# An antibody Fv against an HPt domain-containing protein

The target is an HPt domain-containing protein from Spirochaetota, possibly a single domain of it.

Target sequence: MEHFDKIALIKRVKNNDSLLSKLIEIAKEDIPEDIKTLEIQFKNAEYSKMKETAHSIKGTGLNMSFDYLAEIALELEKINETEYNSIPELITSLKNEFALLLKEL

Starting Fv, numbered sequentially along each chain: VH: EVQLVESGGGLVQPGGSLRLSCAASGFTVYNHEIHWVRQAPGKGLEWVGLINPKFGQIIYDPKFQDRATISADNSKNTAYLQMNSLRAEDTAVYYCARQSSGSLKYWGQGTLVTVSS VL: DIQMTQSPSSLSASVGDRVTITCRASRDINDYLNWYQQKPGKAPKVLIYYADKLQEGVPSRFSGSGSGTDYTLTISSLQPEDFATYYCLQMYDTVLTFGQGTKVEIK

Structure prediction before any mutation:
Amino acid sequence: MEHFDKIALIKRVKNNDSLLSKLIEIAKEDIPEDIKTLEIQFKNAEYSKMKETAHSIKGTGLNMSFDYLAEIALELEKINETEYNSIPELITSLKNEFALLLKEL
Amino acid sequence: EVQLVESGGGLVQPGGSLRLSCAASGFTVYNHEIHWVRQAPGKGLEWVGLINPKFGQIIYDPKFQDRATISADNSKNTAYLQMNSLRAEDTAVYYCARQSSGSLKYWGQGTLVTVSS
Amino acid sequence: DIQMTQSPSSLSASVGDRVTITCRASRDINDYLNWYQQKPGKAPKVLIYYADKLQEGVPSRFSGSGSGTDYTLTISSLQPEDFATYYCLQMYDTVLTFGQGTKVEIK
């Protein structure tokens, strides 16, 4: 599994360079805002809202072929109450993944 | 019981290379963030980098980016730090640590690397 | 990188003293701050995480406070086993940074 499967994204947009550039620009703005929102929801113990935000991040990740971002977001979306002590590490993993993706975009 | 044991330290000449091991027991390295931290004699703690094998994440402090390689071998339950182009300033005790609950909770005993002047 | 500046670099204190160590970050770190204790020849040991949460098994005389860029470790009544070097660590950024350390010595 790769951090950014660029070949898959290029195929999905049927080699449309203008669409590709636009999608990348949108993801660069939306992902960090969603991560900030998720952090606030976690700090406020708003776990249902946090899972909705995780669902949104997962959708962006699948759409952009950011496979690890989508996987981390899925774990947050599915997290059981007994595993809430691992939320900080998953949030750290989301932030780290976006930083790695920025280097590839 | 969670344990980390570093090994592979020793005496190295300037310009040389060394691979340090962080053998884990009581947990699987694949599922956790493993950090490398070093400490020169009489000096403070310095973060080198991390690996999160499950999500394929490897992050370095930029000052080590060109000389360090962090990796993990799931079959041996071990993380590694490879350091190249070693200099006297790289003389330090090297620790590995596992992140838990927002901190570096579990540490190994450290392994000493001495780079001869 | 986020720079972490500890103060003081060293201090001398007596058993029973109240000890205060500060850590300033170059940017807001949103309470992602740990405090570690290290004794000679030993690995560091976490005392405080998320700025003010006491790690299990750590005596209640240790406490953390602060927010934003300014954080404090307090030892309410110094004990003989507390003579050590103390470090802060920010875990907000993807690149983690320690403060330079504060050595607490017996007077």

All structures here are computed, so read every binding effect as a prediction rather than a measurement.

## Heavy-chain CDR-H2 and CDR-H3

As a variant of the starting design, heavy-chain G56->N is predicted to be a stronger binder. This CDR-H2 position hydrogen-bonds to target H3 through its backbone. Asparagine keeps that bond and adds a side chain that rests against target Y68, which may account for the gain. This mutant becomes the current lead.

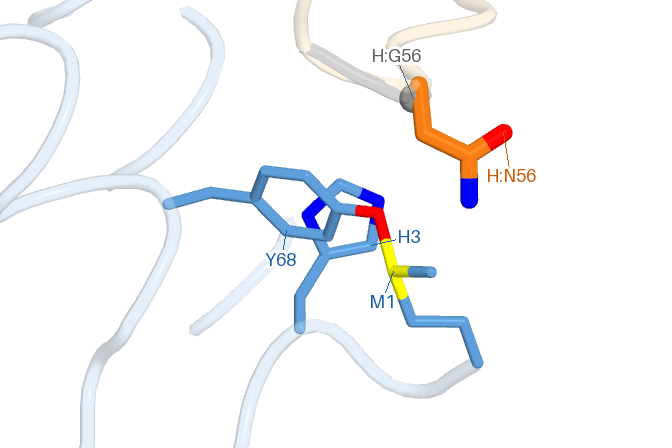
Heavy-chain G56->N near target M1, H3 and Y68, with the old side chain in gray, the new in orange and the target's residues in blue. These views use one predicted model apiece and draw its polar contacts as dashes; some don't hold up in repeat predictions, and the text doesn't count them.

For heavy-chain S101->T, predicted affinity declines steeply from the current lead. The backbone of this CDR-H3 residue still bonds to target E89, but nearby heavy-chain Q99 loses its hydrogen bonds to target E89 and T92. Threonine adds only a methyl group, but branching so near the backbone may be enough to shift the loop.

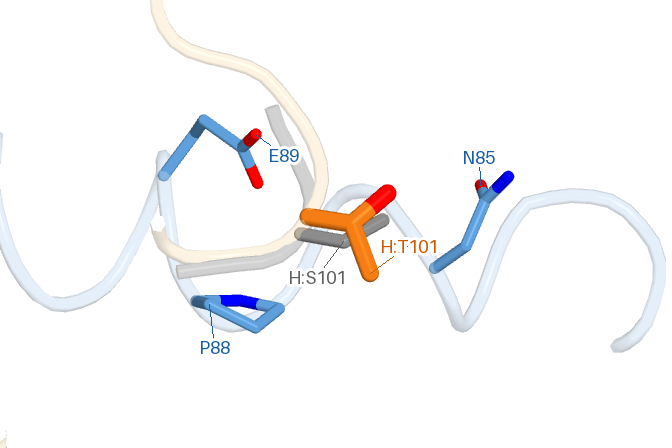
Heavy-chain S101->T beside target N85, P88 and E89.

## Contacts from both chains

Consider heavy-chain I58->T / light-chain Y32->G. Relative to the current lead, computed affinity is greatly lowered, and the complex has no reliable pose. Heavy-chain I58, in CDR-H2, only grazes target L100, whereas light-chain Y32, in CDR-L1, lies against target E39 and hydrogen-bonds to it. Losing the tyrosine is the more obvious suspect, but this mutant cannot separate the two substitutions.

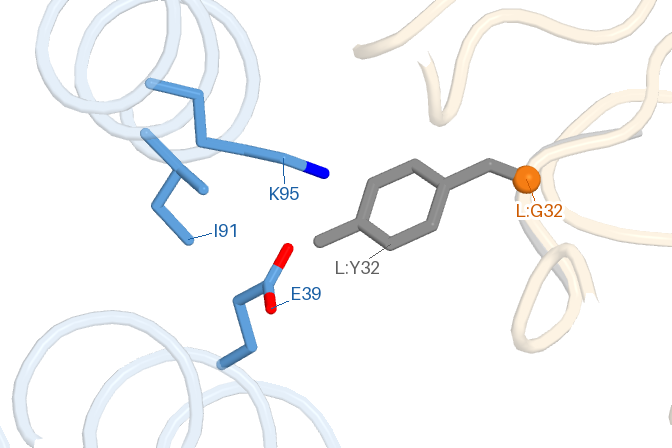
Light-chain Y32->G, overlaid on the current lead's pose, with target E39, I91 and K95.

With heavy-chain N52->H, the binder's hold is expected to loosen sharply. In the current lead, this CDR-H2 asparagine hydrogen-bonds to target S93, while the mutant cannot be placed with confidence. Histidine can form hydrogen bonds too, but its larger, rigid ring may not fit where the amide does.

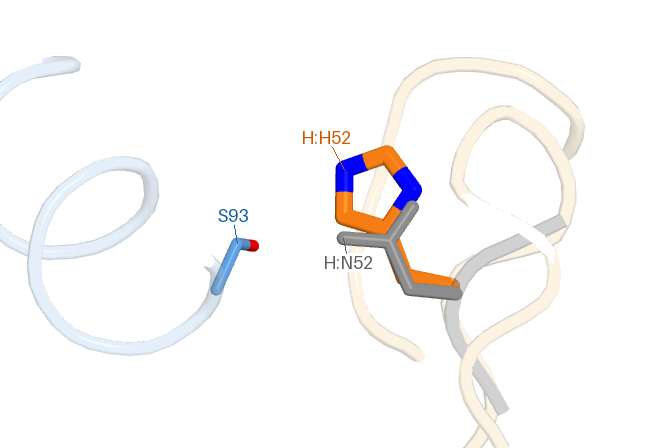
Heavy-chain N52->H beside target S93.

Checked in silico, heavy-chain N52->I / Q99->N looks like a downgrade. Isoleucine cannot make the side-chain bond to target S93 and only brushes it. In CDR-H3, the shorter asparagine still lies against target E89 but loses glutamine's bonds to E89 and T92.

The neighbors adjust as well. Heavy-chain Q57 trades its packing against target S93 and L100 and its bond to E97 for contacts with N96, and heavy-chain S101 gains a bond to the backbone of target N85. The new contacts apparently fail to compensate, though each substitution's share is unknown.

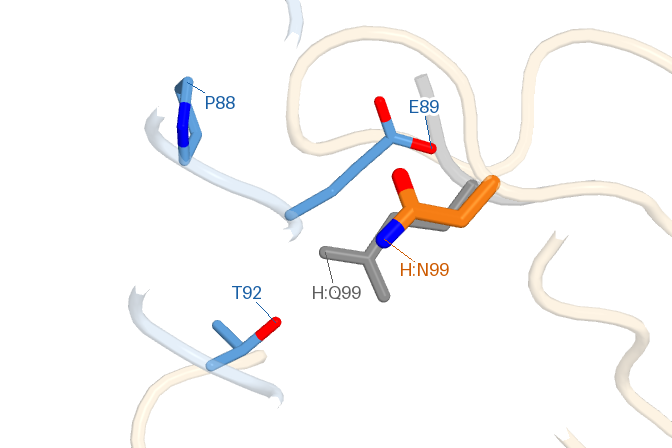
Heavy-chain Q99->N beside target P88, E89 and T92.

The light-chain Y32->P form is predicted to grip the target far less tightly, and no dependable pose emerges. Proline has neither the aromatic face nor the hydroxyl that tyrosine offers target E39, and it constrains the backbone. This single substitution supports the idea that the tyrosine matters, although loop distortion could contribute.

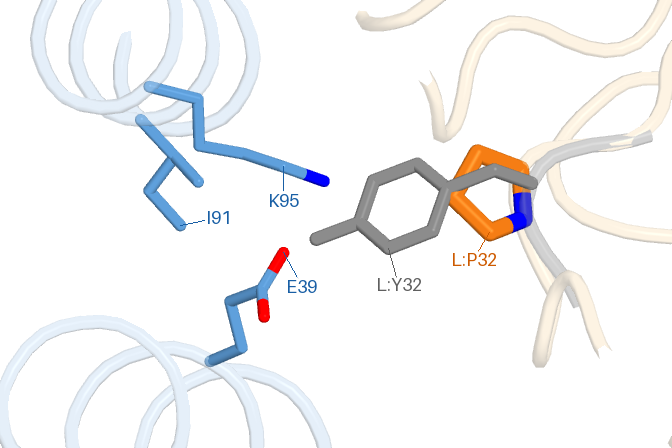
Light-chain Y32->P, overlaid on the current lead's pose, with target E39, I91 and K95.

## The heavy-chain loops and light-chain CDR-L2

As a variant of the current lead, heavy-chain N56->G / S100->D is modeled as a much stronger binder. Restoring glycine keeps the backbone bond to target H3 and gives up the contact with Y68. At position 100 in CDR-H3, aspartate only skims target E89, as serine did.

These contacts do not explain the gain, especially with an acid placed near another acid. Since glycine was the less favored residue at 56 earlier, position 100 is the likelier source. This mutant becomes the current lead, differing from the start only by heavy-chain S100->D.

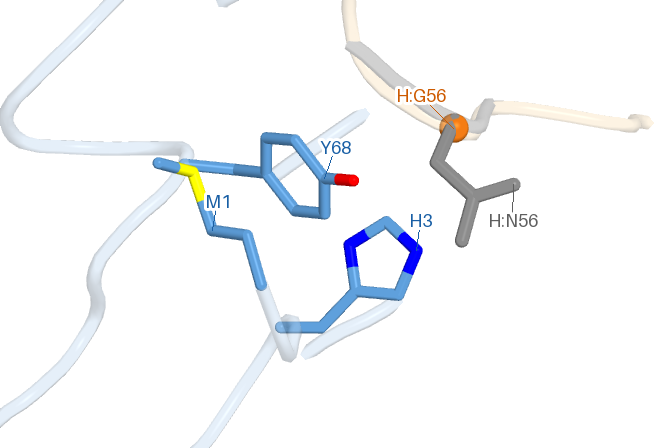
Heavy-chain N56->G near target M1, H3 and Y68.

For heavy-chain I59->G / light-chain Y50->H, predicted affinity falls far below the current lead, with no trustworthy pose. Heavy-chain I59, in CDR-H2, sits against target N96 and L100, and glycine removes that nonpolar surface entirely. Light-chain Y50, in CDR-L2, has only a glancing contact with target K43. Lost isoleucine packing is a plausible cause, but neither substitution is tested alone.

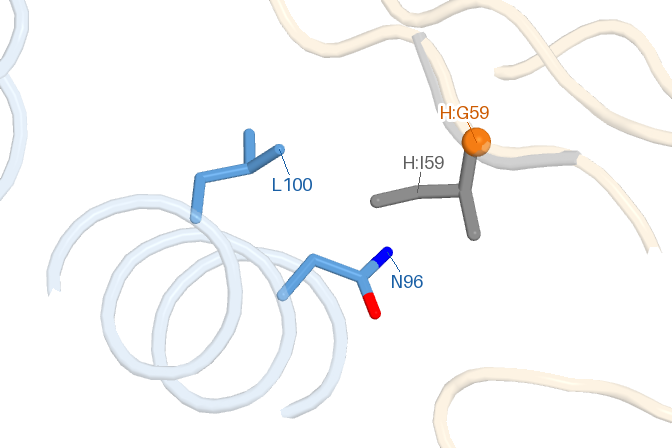
Heavy-chain I59->G, overlaid on the current lead's pose, with target N96 and L100.

Consider heavy-chain D100->S / S101->L. Computed affinity is sharply lowered, and the binder's placement becomes uncertain. In the current lead, heavy-chain S101 bonds to the backbone of target N85 and, through its own backbone, to target E89. Leucine replaces its small hydroxyl with hydrocarbon bulk. The mutant also reverses the earlier change at position 100, so either substitution could contribute.

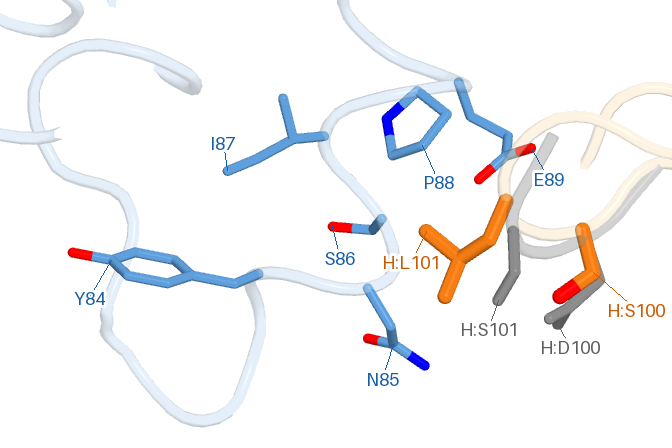
Heavy-chain D100->S / S101->L, overlaid on the current lead's pose, with target Y84 through E89.

## CDR-H2 against target H3, Y68 and S93

With heavy-chain G56->N, now alongside D100, predicted binding holds about steady. Asparagine again keeps the bond to target H3 and reaches Y68, but heavy-chain D100 now sits close to the like-charged target E89. Repulsion there may offset the added packing. A substitution that helps in one background need not help in another, and the current lead keeps glycine.

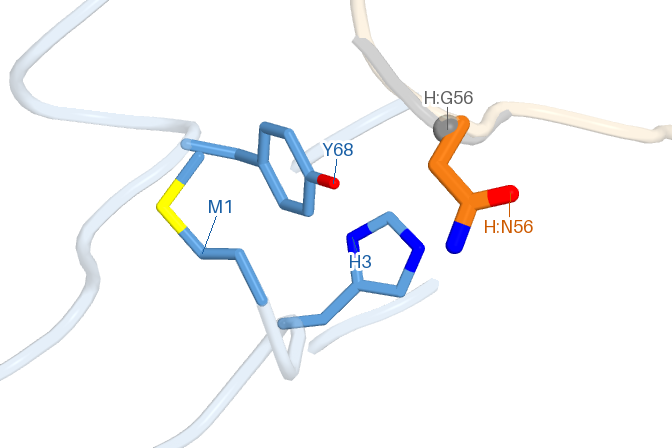
Heavy-chain G56->N near target M1, H3 and Y68.

Checked in silico on the current lead, heavy-chain N52->H looks like a major downgrade. This time there is a pose to inspect, and histidine hardly reaches target S93, losing asparagine's bond. Heavy-chain F55 loses its packing against target Y68, and heavy-chain Q99 and S101 lose their bonds to target E89. A new bond from heavy-chain E33 to target N96 does not make up the difference. The poor fit seems to unsettle both CDR-H2 and CDR-H3.

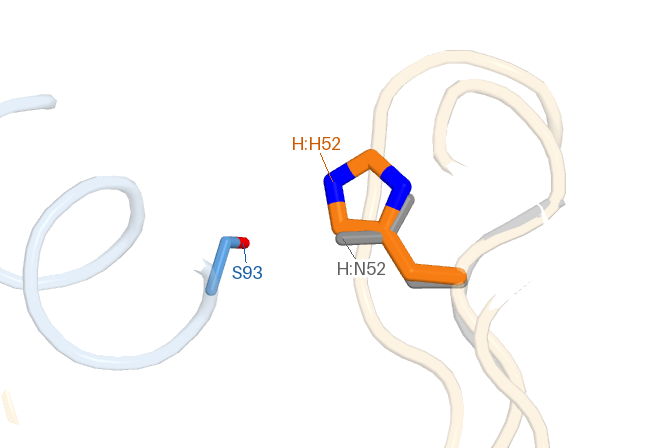
Heavy-chain N52->H next to target S93.

The heavy-chain G56->I form is predicted to grip the target less tightly. The backbone bond to target H3 survives, and isoleucine adds packing against target M1 and Y68, so the contacts alone do not explain the loss. One possibility is a backbone shape that glycine and asparagine adopt readily but a beta-branched residue resists.

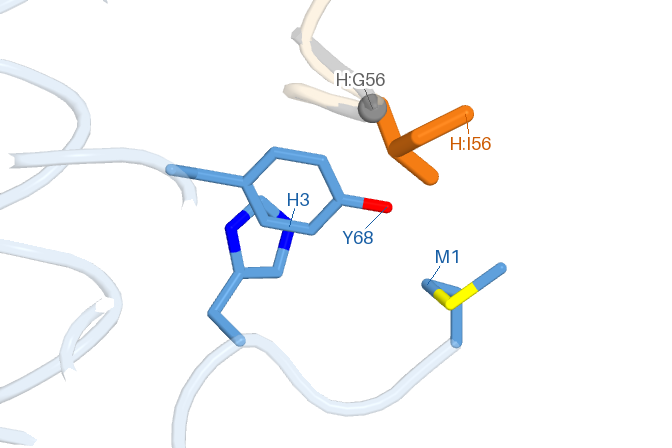
Heavy-chain G56->I near target M1, H3 and Y68.

## The heavy chain around target E89

As a variant of the current lead, heavy-chain G56->S / S101->R is computed to be a much weaker binder, without a credible pose. The original residues bond to target H3 and to target N85 and E89, respectively. Arginine might seem a natural partner for E89, but it may be too large for serine's place. The change at 56 prevents a firm attribution.

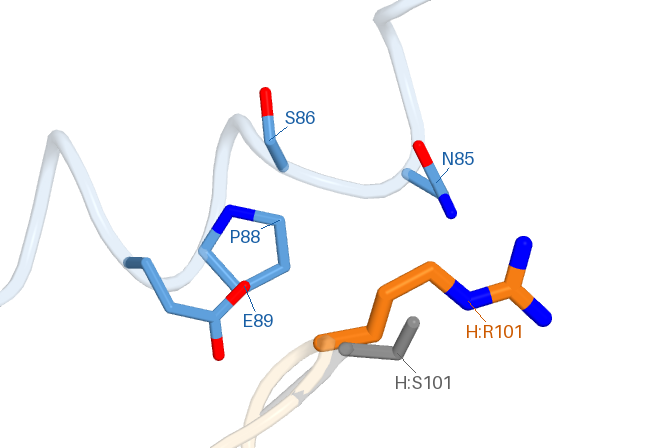
Heavy-chain S101->R, overlaid on the current lead's pose, with target N85, S86, P88 and E89.

For heavy-chain S101->L alone, predicted affinity drops steeply from the current lead. Leucine leans against target N85, but the hydrogen bonds to N85 and E89 both disappear. This substitution is therefore enough for a large loss without D100->S. Together with the threonine and arginine mutants, it suggests a site with little room beyond serine.

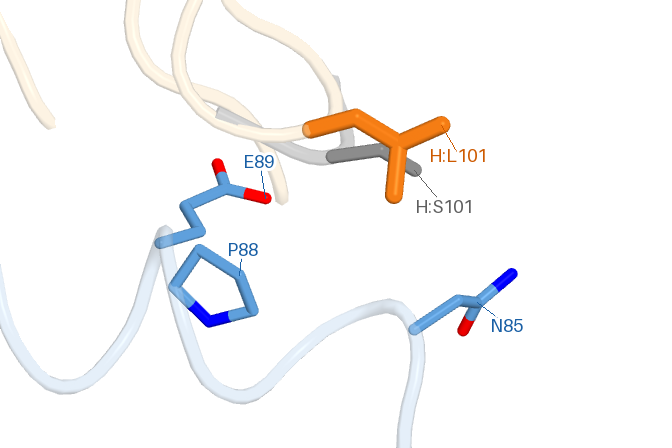
Heavy-chain S101->L beside target N85, P88 and E89.

Consider heavy-chain E33->F. Relative to the current lead, predicted affinity is raised. This CDR-H1 glutamate makes only faint contact with target E89, T92, S93 and N96, whereas phenylalanine settles against E89, T92 and S93. The ring probably fills space along the target helix while removing a negative charge near E89. Even polar residues offer carbon atoms to pack against. This mutant becomes the current lead.

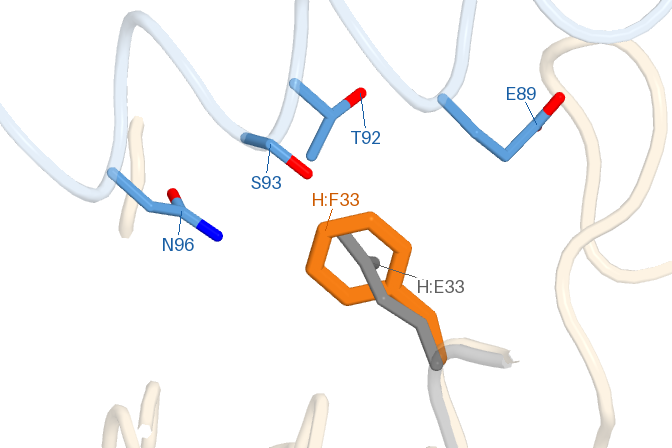
Heavy-chain E33->F beside target E89, T92, S93 and N96.

With heavy-chain D100->A, the binder's hold is expected to stay about the same. Both residues make only marginal contact with target E89. With F33 present, the aspartate's charge therefore appears dispensable, which argues against reading the earlier gain as a specific charge interaction. The current lead keeps D100.

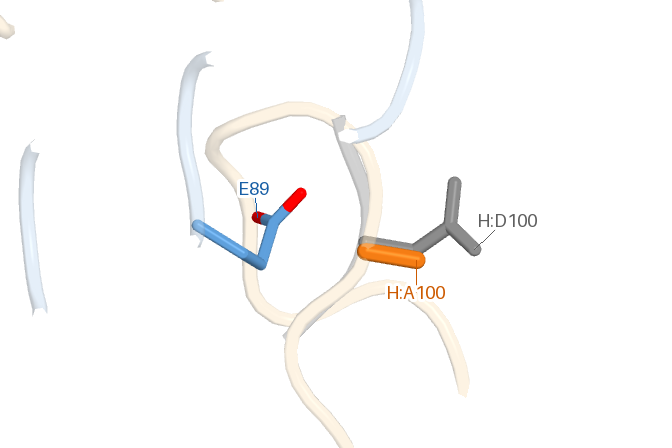
Heavy-chain D100->A beside target E89.

## The interface as a whole

The best design carries heavy-chain E33->F / S100->D. It has a confidently modeled interface and is predicted to bind far better than the start.

Final sequence: VH: EVQLVESGGGLVQPGGSLRLSCAASGFTVYNHFIHWVRQAPGKGLEWVGLINPKFGQIIYDPKFQDRATISADNSKNTAYLQMNSLRAEDTAVYYCARQDSGSLKYWGQGTLVTVSS VL: DIQMTQSPSSLSASVGDRVTITCRASRDINDYLNWYQQKPGKAPKVLIYYADKLQEGVPSRFSGSGSGTDYTLTISSLQPEDFATYYCLQMYDTVLTFGQGTKVEIK

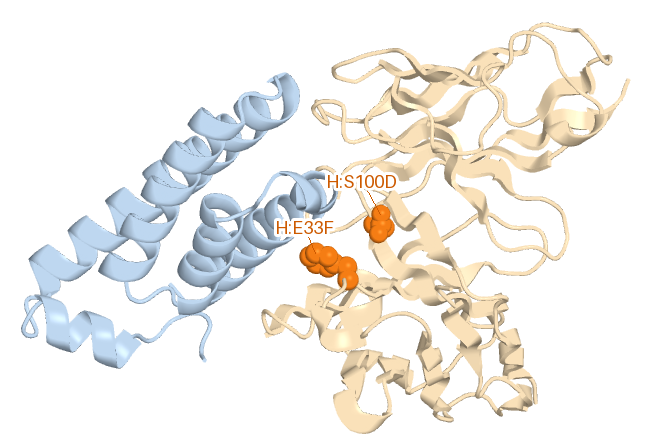
The final complex, with the target in pale blue, the binder in pale orange and the side chains that differ from the start as orange spheres.

The predictions favor a close fit along the target helix running from E89 to L100. In the heavy chain, that means an aromatic ring at 33, asparagine at 52 to bond with target S93, and a small serine at 101 beside target N85 and E89. Heavy-chain Q99, bonding to target E89 and T92, and I59, against target L100, also look worth keeping, although both are changed only in double mutants. Heavy-chain position 56 suits glycine or asparagine, and 100 accepts aspartate or alanine.

In the light chain, the models favor tyrosine at 32 against target E39. Other contacts are never varied, so their importance is untested. These include heavy-chain F55 among target Y68, E71, I72, E75, L90 and S93, and the salt bridges from heavy-chain K54 to target E75 and light-chain D31 to target K43.

The predictions argue against histidine at heavy-chain 52, isoleucine at 56, added bulk at 101, and proline at light-chain 32. Added packing is favored only where the existing hydrogen bonds survive, and even then it does not guarantee a predicted gain.